# Designing a minibinder against TrkA

This site on TrkA, a Trk system potassium uptake protein from Thermodesulfobacteriota, poses a mixed chemical problem: hydrophobic side chains from helices and strands lie alongside lysines, arginines and a glutamate. A binder must fit the nonpolar surface while accommodating those charges. All structures and outcomes here are computed predictions, untested by experiment.

Target sequence: MKVIIAGSGKIVYYLARQFAKKRIKTLVVTPHPDEAKDLAQRIGEPVLKGDATDPRILEEAGALQADAVLALTPHDEDNLAICQIAGKMYKVPRTIALINDPENEEIFHKLNVSVAISATRILSILFEEQAGFEEIGKMISVAGGNVSVSEVILREGSPADGAAIQTIAFPEEALIGGVIRGGKVLIPKGSTELQGGDRLIVIATEASLDQVLHVLTGEGKIE

Starting binder, 63 residues with three helices: MKDSNPDWADAIIYLVILVTLYSSGIISEEQFEEMAEEFMEEFKDNPELQEFLKRFLKFVKKR

Computed backbone of the complex, before any changes:
Amino acid sequence: MKVIIAGSGKIVYYLARQFAKKRIKTLVVTPHPDEAKDLAQRIGEPVLKGDATDPRILEEAGALQADAVLALTPHDEDNLAICQIAGKMYKVPRTIALINDPENEEIFHKLNVSVAISATRILSILFEEQAGFEEIGKMISVAGGNVSVSEVILREGSPADGAAIQTIAFPEEALIGGVIRGGKVLIPKGSTELQGGDRLIVIATEASLDQVLHVLTGEGKIE
Amino acid sequence: MKDSNPDWADAIIYLVILVTLYSSGIISEEQFEEMAEEFMEEFKDNPELQEFLKRFLKFVKKR
């Protein structure tokens, strides 16, 4: 079993480290020299620096003998190109792509990428299983996949401590999706009063996150 | 840069990738369970995230 992973960052690091522990033959392809060097040291395996959308780089990574290619870059167009080259040119039997923009799901399916992973869709499904999570799923869908899910720990004395959710001036593209209190998930309503010690699951666009943190905790400064 | 946000999102994406690798036959059920358990050990100092990830795994295994 040989796997090629195209990308960088925490997810790629952890996958490669776990595959090395399980003795799954893996090669990581990363375009940035400093990240490639750091990653190679941390996983104890070689990392190929290069652009995985270049067929020569995929061939150098061993695409002719690969059982799978995981395209996990932050760019959907690159992930699509990587999977197309791997599948069509090198006959890799399994191509798996990360979709960062859910509007691209249809094109990935039309172009026969074996599996396309949409973080926004998976989060939507996960939150629908919790009572009251249907509203969160709709919001994630509307925001087009540029939504972050954050844990915010509400400390005693925070601006939102003792406040009903409906009284808090949230930006339009933000929502409290869950309240974890005493190890249990509470279904938030407008009348729900937040308490110091609550762990809040906040769903907000990247642009709204600092404002949400400020409203809840008094933090969230502009850099 | 976004210290609190990327940790949860990254954890969920990683577990989805593991489910995908398992359902695609790239890793065995045993390998999936071991890799998921070892990943959750990386967050042993964050029991809230661990509990959330356990519920996520239960949900994913049903599908």
């Amino acid at each position: 079993m040989k796997v090629i992973i195209a990308g960088s960052g925490k997810i790629v690091y952890y996958l490669a480290r776990q595959f090395a522990k399980k003795r799954i033959k893996t090669l990581v392809v990363t375009p940035h020299p400093d990240e490639a060097k750091d990653l190679a040291q941390r996983i104890g395996e070689p990392v190929l620096k290069g652009d995985a959308t270049d067929p020569r780089i995929l061939e150098e990574a061993g695409a002719l003998q690969a059982d799978a290619v995981l395209a996990l870059t932050p760019h959907d167009e690159d992930n699509l190109a990587i999977c197309q080259i791997a599948g069509k040119m090198y006959k890799v039997p399994r191509t798996i792509a990360l979709i960062n923009d859910p509007e691209n799901e249809e094109i990935f399916h039309k172009l026969n990428v074996s599996v396309a992973i949409s973080a926004t869709r998976i989060l939507s499904i996960l939150f629908e299983e919790q009572a009251g999570f249907e509203e969160i799923g709709k919001m994630i869908s509307v925001a087009g996949g540029n939504v972050s899910v954050s844990e915010v720990i509400l400390r005693e004395g925070s601006p939102a401590d003792g406040a009903a959710i409906q009284t808090i001036a949230f930006p339009e593209e933000a929502l409290i999706g869950g309240v974890i209190r005493g190890g249990k998930v509470l279904i938030p309503k407008g009348s729900t009063e937040l308490q110091g010690g609550d762990r809040l699951i906040v769903i907000a666009t990247e642009a709204s996150l600092d404002q949400v943190l400020h409203v809840l905790t008094g933090e969230g400064k502009i850099e | 840069m976004k210290d609190s946000n990327p940790d949860w999102a990254d954890a969920i994406i990683y577990l989805v990738i593991l489910v995908t690798l398992y359902s695609s036959g790239i890793i065995s059920e045993e390998q999936f369970e071991e890799m998921a358990e070892e990943f959750m050990e990386e967050f042993k100092d964050n029991p809230e995230l661990q509990e959330f990830l356990k519920r996520f795994l239960k949900f994913v295994k049903k599908r």

Each candidate is built from, and compared with, the working design, meaning the best so far. Target residues are always called out as the target's, and all others belong to the binder.

## The loop after helix 1 and the flanking helices

I27->K changes a loop residue that only grazes target F19 and I24. One would expect this variant to bind more weakly than the working design. It has no reliable placement on the target, so its contacts are unknown, but a charge may be poorly tolerated beside those nonpolar residues.

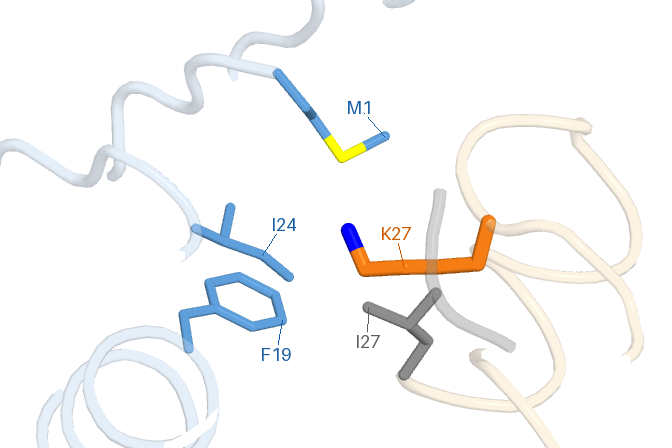
I27->K near target M1, F19 and I24, with the old side chain gray, the new one orange and target residues blue. Only one of the repeated predictions is pictured each time, with dashes for its possible hydrogen bonds; the discussion ignores those that don't recur across predictions.

In S24->A + F59->W, the serine makes a backbone hydrogen bond with target R94, and the phenylalanine rests on target I125, L126 and E129. The pair is predicted to be about neutral for binding. The binder shifts, A24 lies against target R94, and I12 gains target I122, while W59 finds no lasting partner. Gains may offset losses.

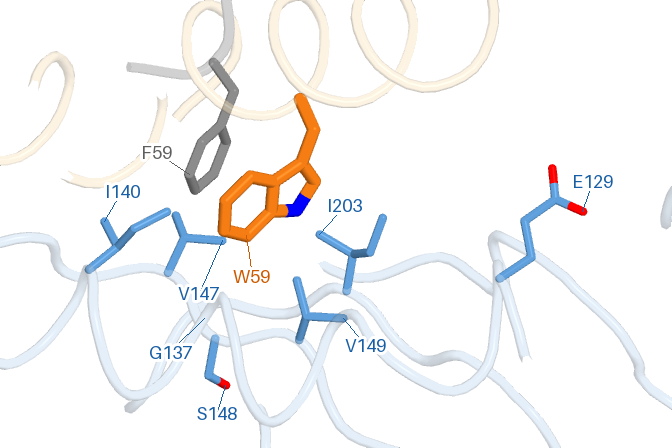
F59->W with target E129, G137, I140, V147, S148, V149 and I203.

I26->V + E48->G shortens a loop residue touching target M1, A68 and R94, and removes a helix 3 side chain with no stable contact. Per the model, binding moves neither up nor down appreciably. In a shifted pose, V26 keeps only target A68 and G48 stays unengaged, suggesting that a smaller branched hydrophobe can serve at 26.

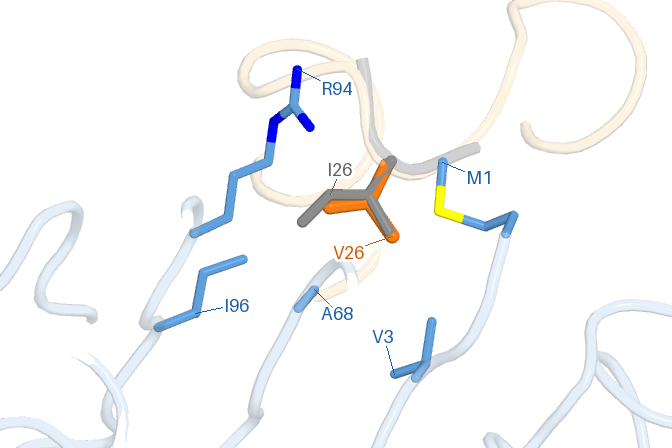
I26->V near target M1, V3, A68, R94 and I96, with the old binder overlaid on the new pose.

E34->D shortens a helix 2 acid that forms a salt bridge with target K22. The predicted call is little effect on binding. The pose adjusts and D34 retains the bridge, so either length of acid appears to reach.

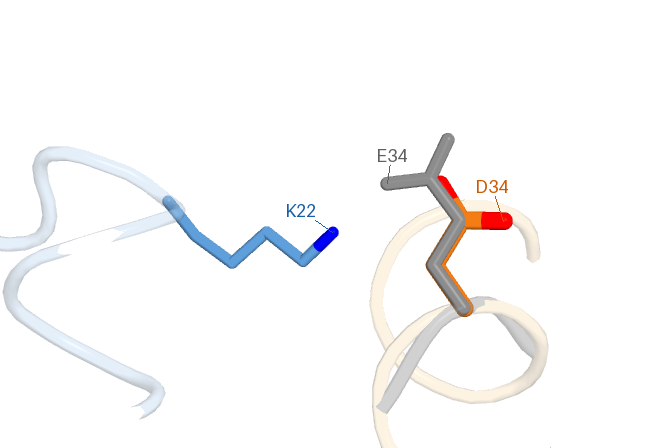
E34->D beside target K22, with the old binder overlaid on the new pose.

Under evaluation next is F39->L + R63->Q, whose original residues touch target Y14 and I125, respectively. The result is modelled as about as tight a binder as the working design. Neither new residue holds a contact. As the binder moves, I17 and T20 lose target I117 and F56 loses target L126, perhaps balanced by E34 and E38 settling against target K22 and Q18.

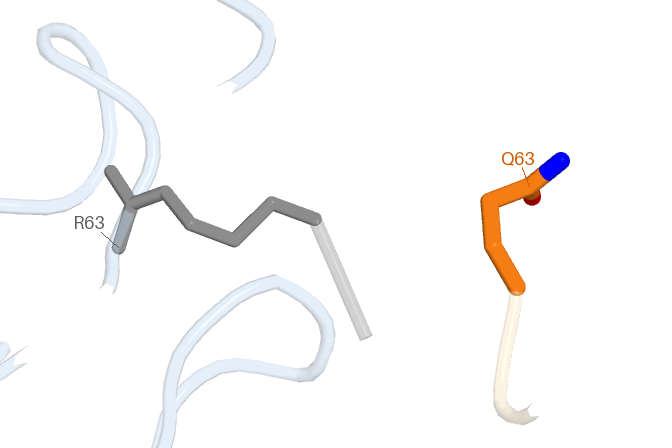
R63->Q, with the old binder overlaid on the new pose and no target residue close enough to draw.

F39->L alone removes the ring that meets target Y14. This binder is computed to bind about as strongly as the working design. The pose shifts and L39 makes no persistent contact, so the ring seems dispensable in this background.

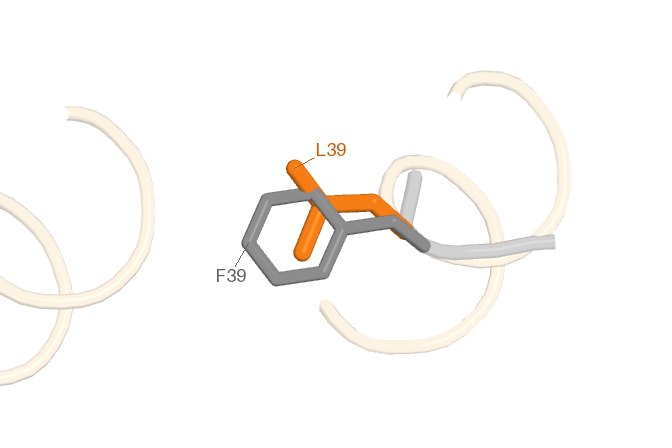
F39->L, with the old binder overlaid on the new pose and no target residue near enough to show.

F59->N puts a small polar group where helix 3 covers target I125, L126 and E129. One would expect the variant to bind about as tightly as before. N59 meets target E134 in a shifted pose. V19 and S24 gain packing with target I140 and R94, while I17 and F56 lose target I117 and L126. Repositioning may compensate for the missing ring.

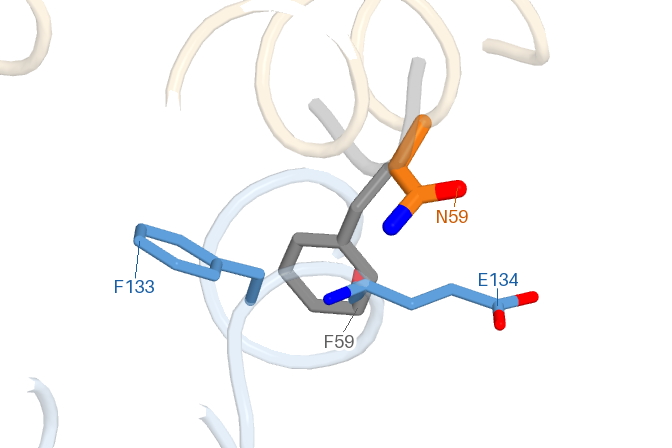
F59->N near target F133 and E134, with the old binder overlaid on the new pose.

## Helix 1 and the N-terminal loop

The working design is still the starting sequence. I17->S replaces a helix 1 residue nestled among target L15, L72 and I117. The swap is predicted to be unfavorable for binding. No dependable pose emerges, plausibly because serine is too small and polar to fill this hydrophobic space.

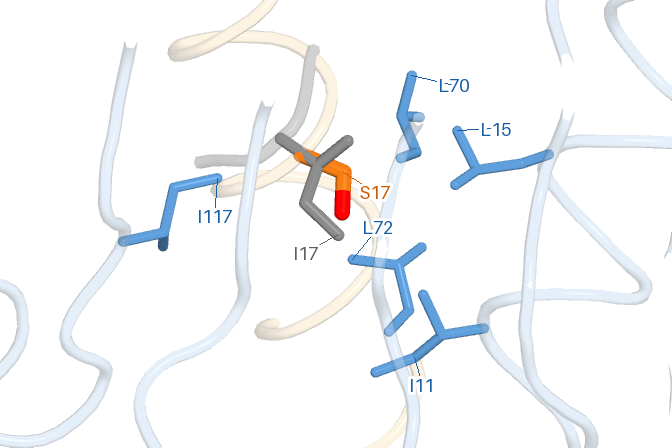
I17->S among target I11, L15, L70, L72 and I117, with the variant overlaid on the earlier pose.

K2->P alters a residue near the N terminus that has no regular target partner. Modelled binding stays roughly level. The pose shifts and P2 brushes target R42, probably too lightly to matter.

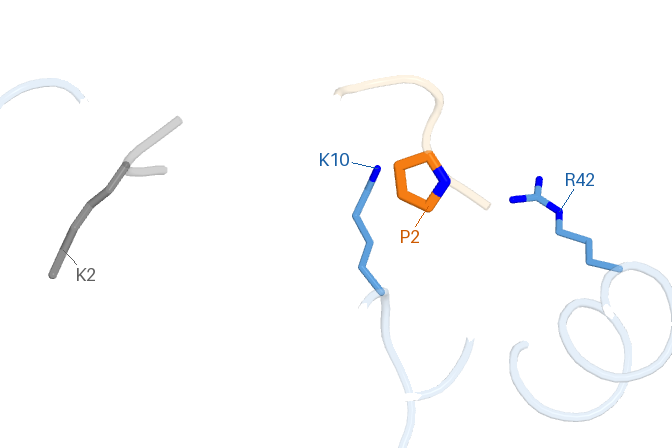
K2->P near target K10 and R42, with the old binder overlaid on the new pose.

P6->W + V16->K changes an unengaged loop proline and a helix 1 valine lying against target I117 and I122. The predicted call is greatly enhanced binding, and this becomes the working design. W6 spreads over target K10, I11 and Y14, while K16 keeps the valine's partners, presumably through its hydrocarbon stem. In the shifted pose, N5 gains a backbone hydrogen bond with target K10, and W8 and I12 reach target L123 and I122. The surface covered by the indole is an appealing explanation, but neither swap is tested alone.

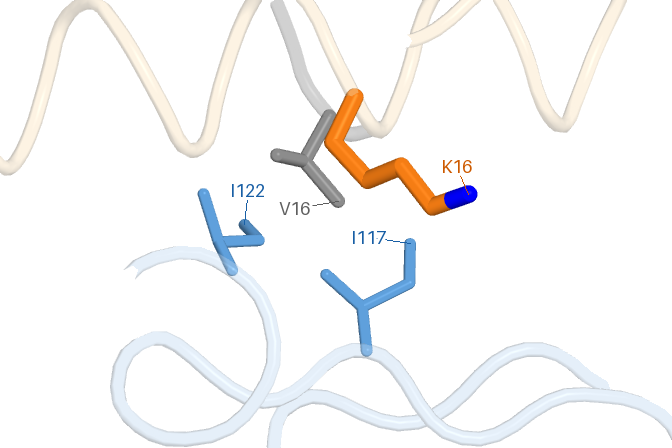
V16->K beside target I117 and I122.

## The strand surface and helix 2

Next comes L18->A + I26->L. L18 only skims target L15, while I26 now sits against target A68, R94 and I96. The result is predicted to be a looser binder than the working design. A18 has no lasting contact, L26 touches target M1, A68 and R94, and L21 loses target L70. Either the reduced bulk at 18 or the altered branching at 26 could disturb nearby packing.

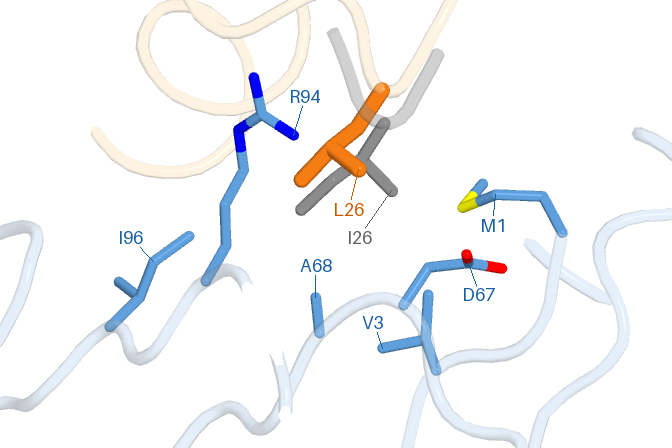
I26->L with target M1, V3, D67, A68, R94 and I96.

E34->G + E38->K removes both acids that pair with target K22. This binder is computed to bind far more weakly than the working design. G34 hardly reaches target K22, and K38 lies against target Q18, close to the like charge of target K21. Lost salt bridges, repulsion and glycine's poor helix propensity could all contribute.

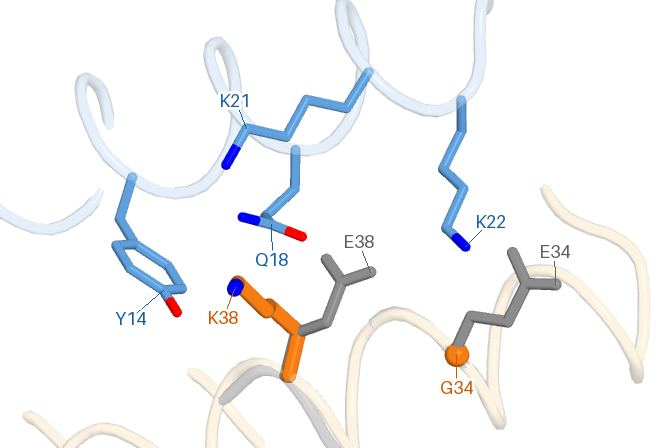
E34->G + E38->K near target Y14, Q18, K21 and K22, with the old binder overlaid on the new pose.

E38->M + F39->L replaces one acid bridging to target K22 and the ring touching target Y14. One would expect this variant to bind far more weakly than the working design. It cannot be placed with confidence. Because F39->L alone is about neutral in the starting design, suspicion falls on losing E38, although the background differs and the swaps may interact.

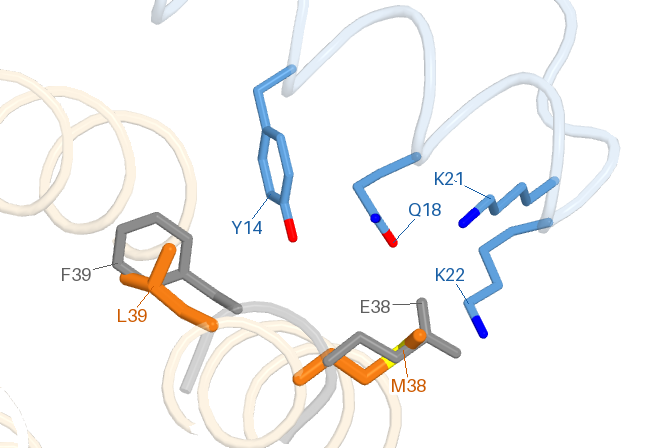
E38->M + F39->L near target Y14, Q18, K21 and K22, with the variant overlaid on the earlier pose.

## Helix 1, its following loop and helix 3

K16->N shortens and neutralizes the side chain lying along target I117 and I122. The swap is predicted to be about neutral for binding, and K16 stays. N16 keeps only target I122. The lysine's charge thus seems unnecessary, which points indirectly to W6 as the source of the earlier gain.

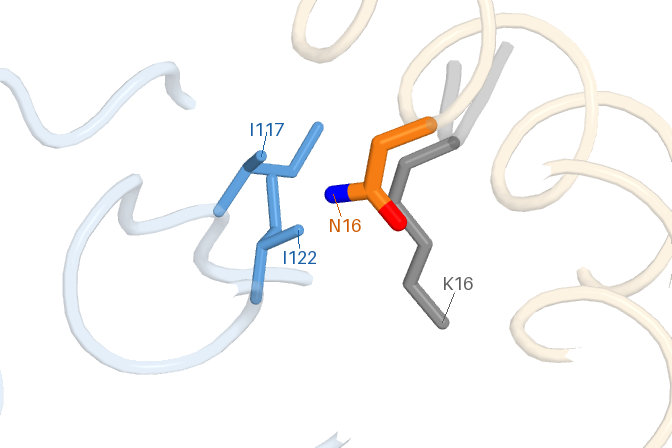
K16->N beside target I117 and I122.

I26->T introduces a hydroxyl where isoleucine meets target A68, R94 and I96. Per the model, binding moves downward. T26 touches only target M1, and L21 loses target L70, although S24 and Q31 gain packing with target R94 and I24. Since similarly shaped valine is tolerated in an earlier candidate, polarity is a plausible cause.

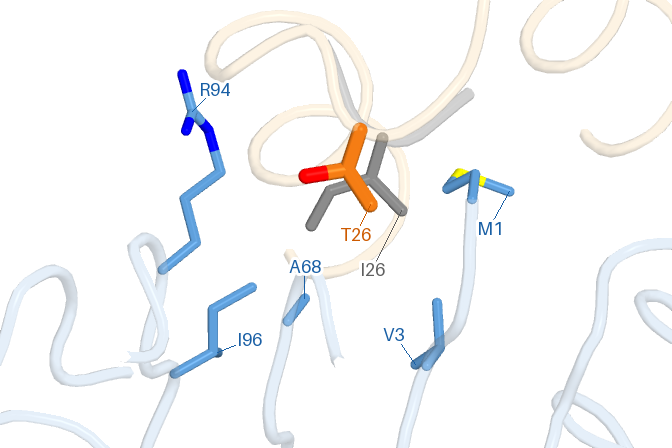
I26->T with target M1, V3, A68, R94 and I96.

W8->L trims a helix 1 residue that contacts target L123, M139 and I140. The predicted call is enhanced binding, and the swap joins the working design. L8 itself has no stable contact, so the benefit appears indirect. The binder shifts, I12 gains target L123, S24 meets target R94, and F52 trades target M139 for target L126. Removing the bulky ring may let the helices seat better.

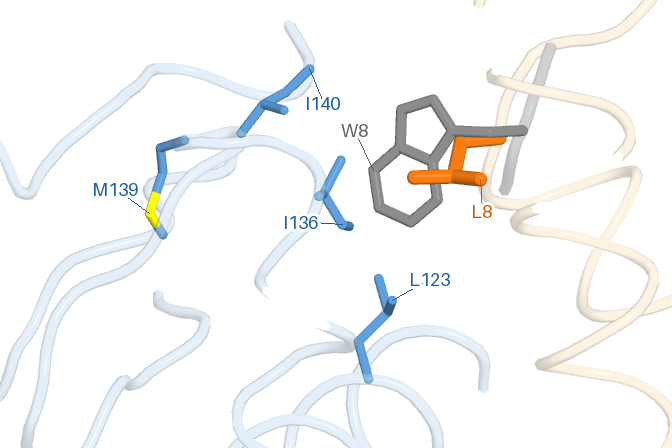
W8->L with target L123, I136, M139 and I140.

E48->K reverses the charge of a helix 3 residue with no settled target partner. The result is modelled as about as tight a binder as the working design, and the swap is not kept. K48 reaches target V142 and D3 gains a backbone hydrogen bond with target K10, but these peripheral contacts apparently add little.

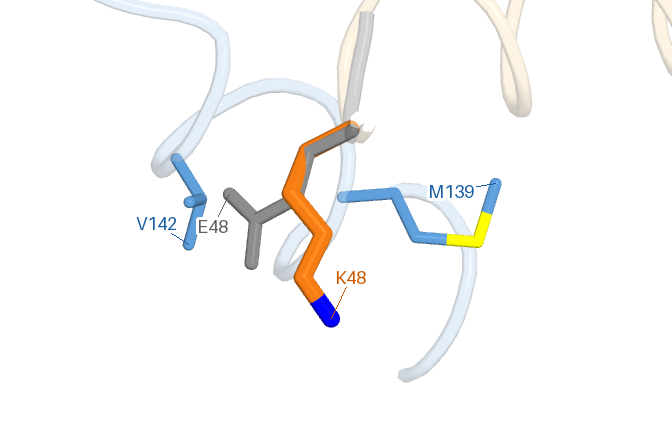
E48->K near target M139 and V142.

## The whole interface

The best design carries P6->W + W8->L + V16->K. It is predicted to bind far better than the start, with a confidently modelled interface.

Final sequence: MKDSNWDLADAIIYLKILVTLYSSGIISEEQFEEMAEEFMEEFKDNPELQEFLKRFLKFVKKR

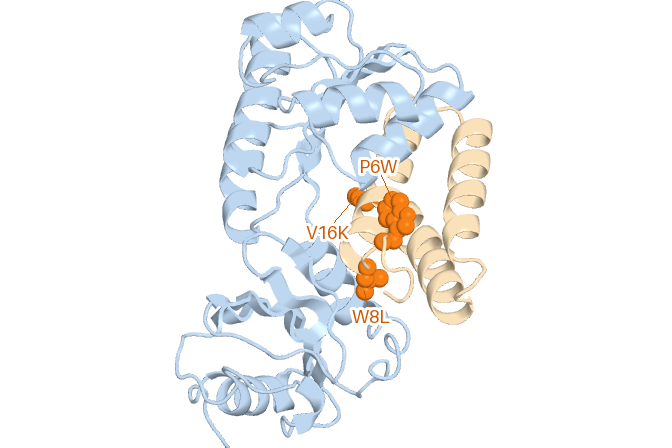
The final complex, with the target pale blue, the binder pale orange and side chains that differ from the start as orange spheres.

The predictions favor a hydrophobic helix 1 face built on I13, I17 and L21, with I17 against target L15 and L72. They also favor a nonpolar, beta-branched residue at 26 beside target A68, and acids on helix 2: E34 and E38 toward target K22, and E42, which is never varied, toward target R17. Tryptophan at 6, over target K10 and Y14, probably helps, whereas leucine is preferred to tryptophan at 8. Positions 2, 16, 48 and 59 appear tolerant, and aspartate can serve at 34.

The predictions argue against small polar residues at 17 or 26, lysine at 27, and stripping negative charge from helix 2, particularly at 38, where it faces the target's lysines.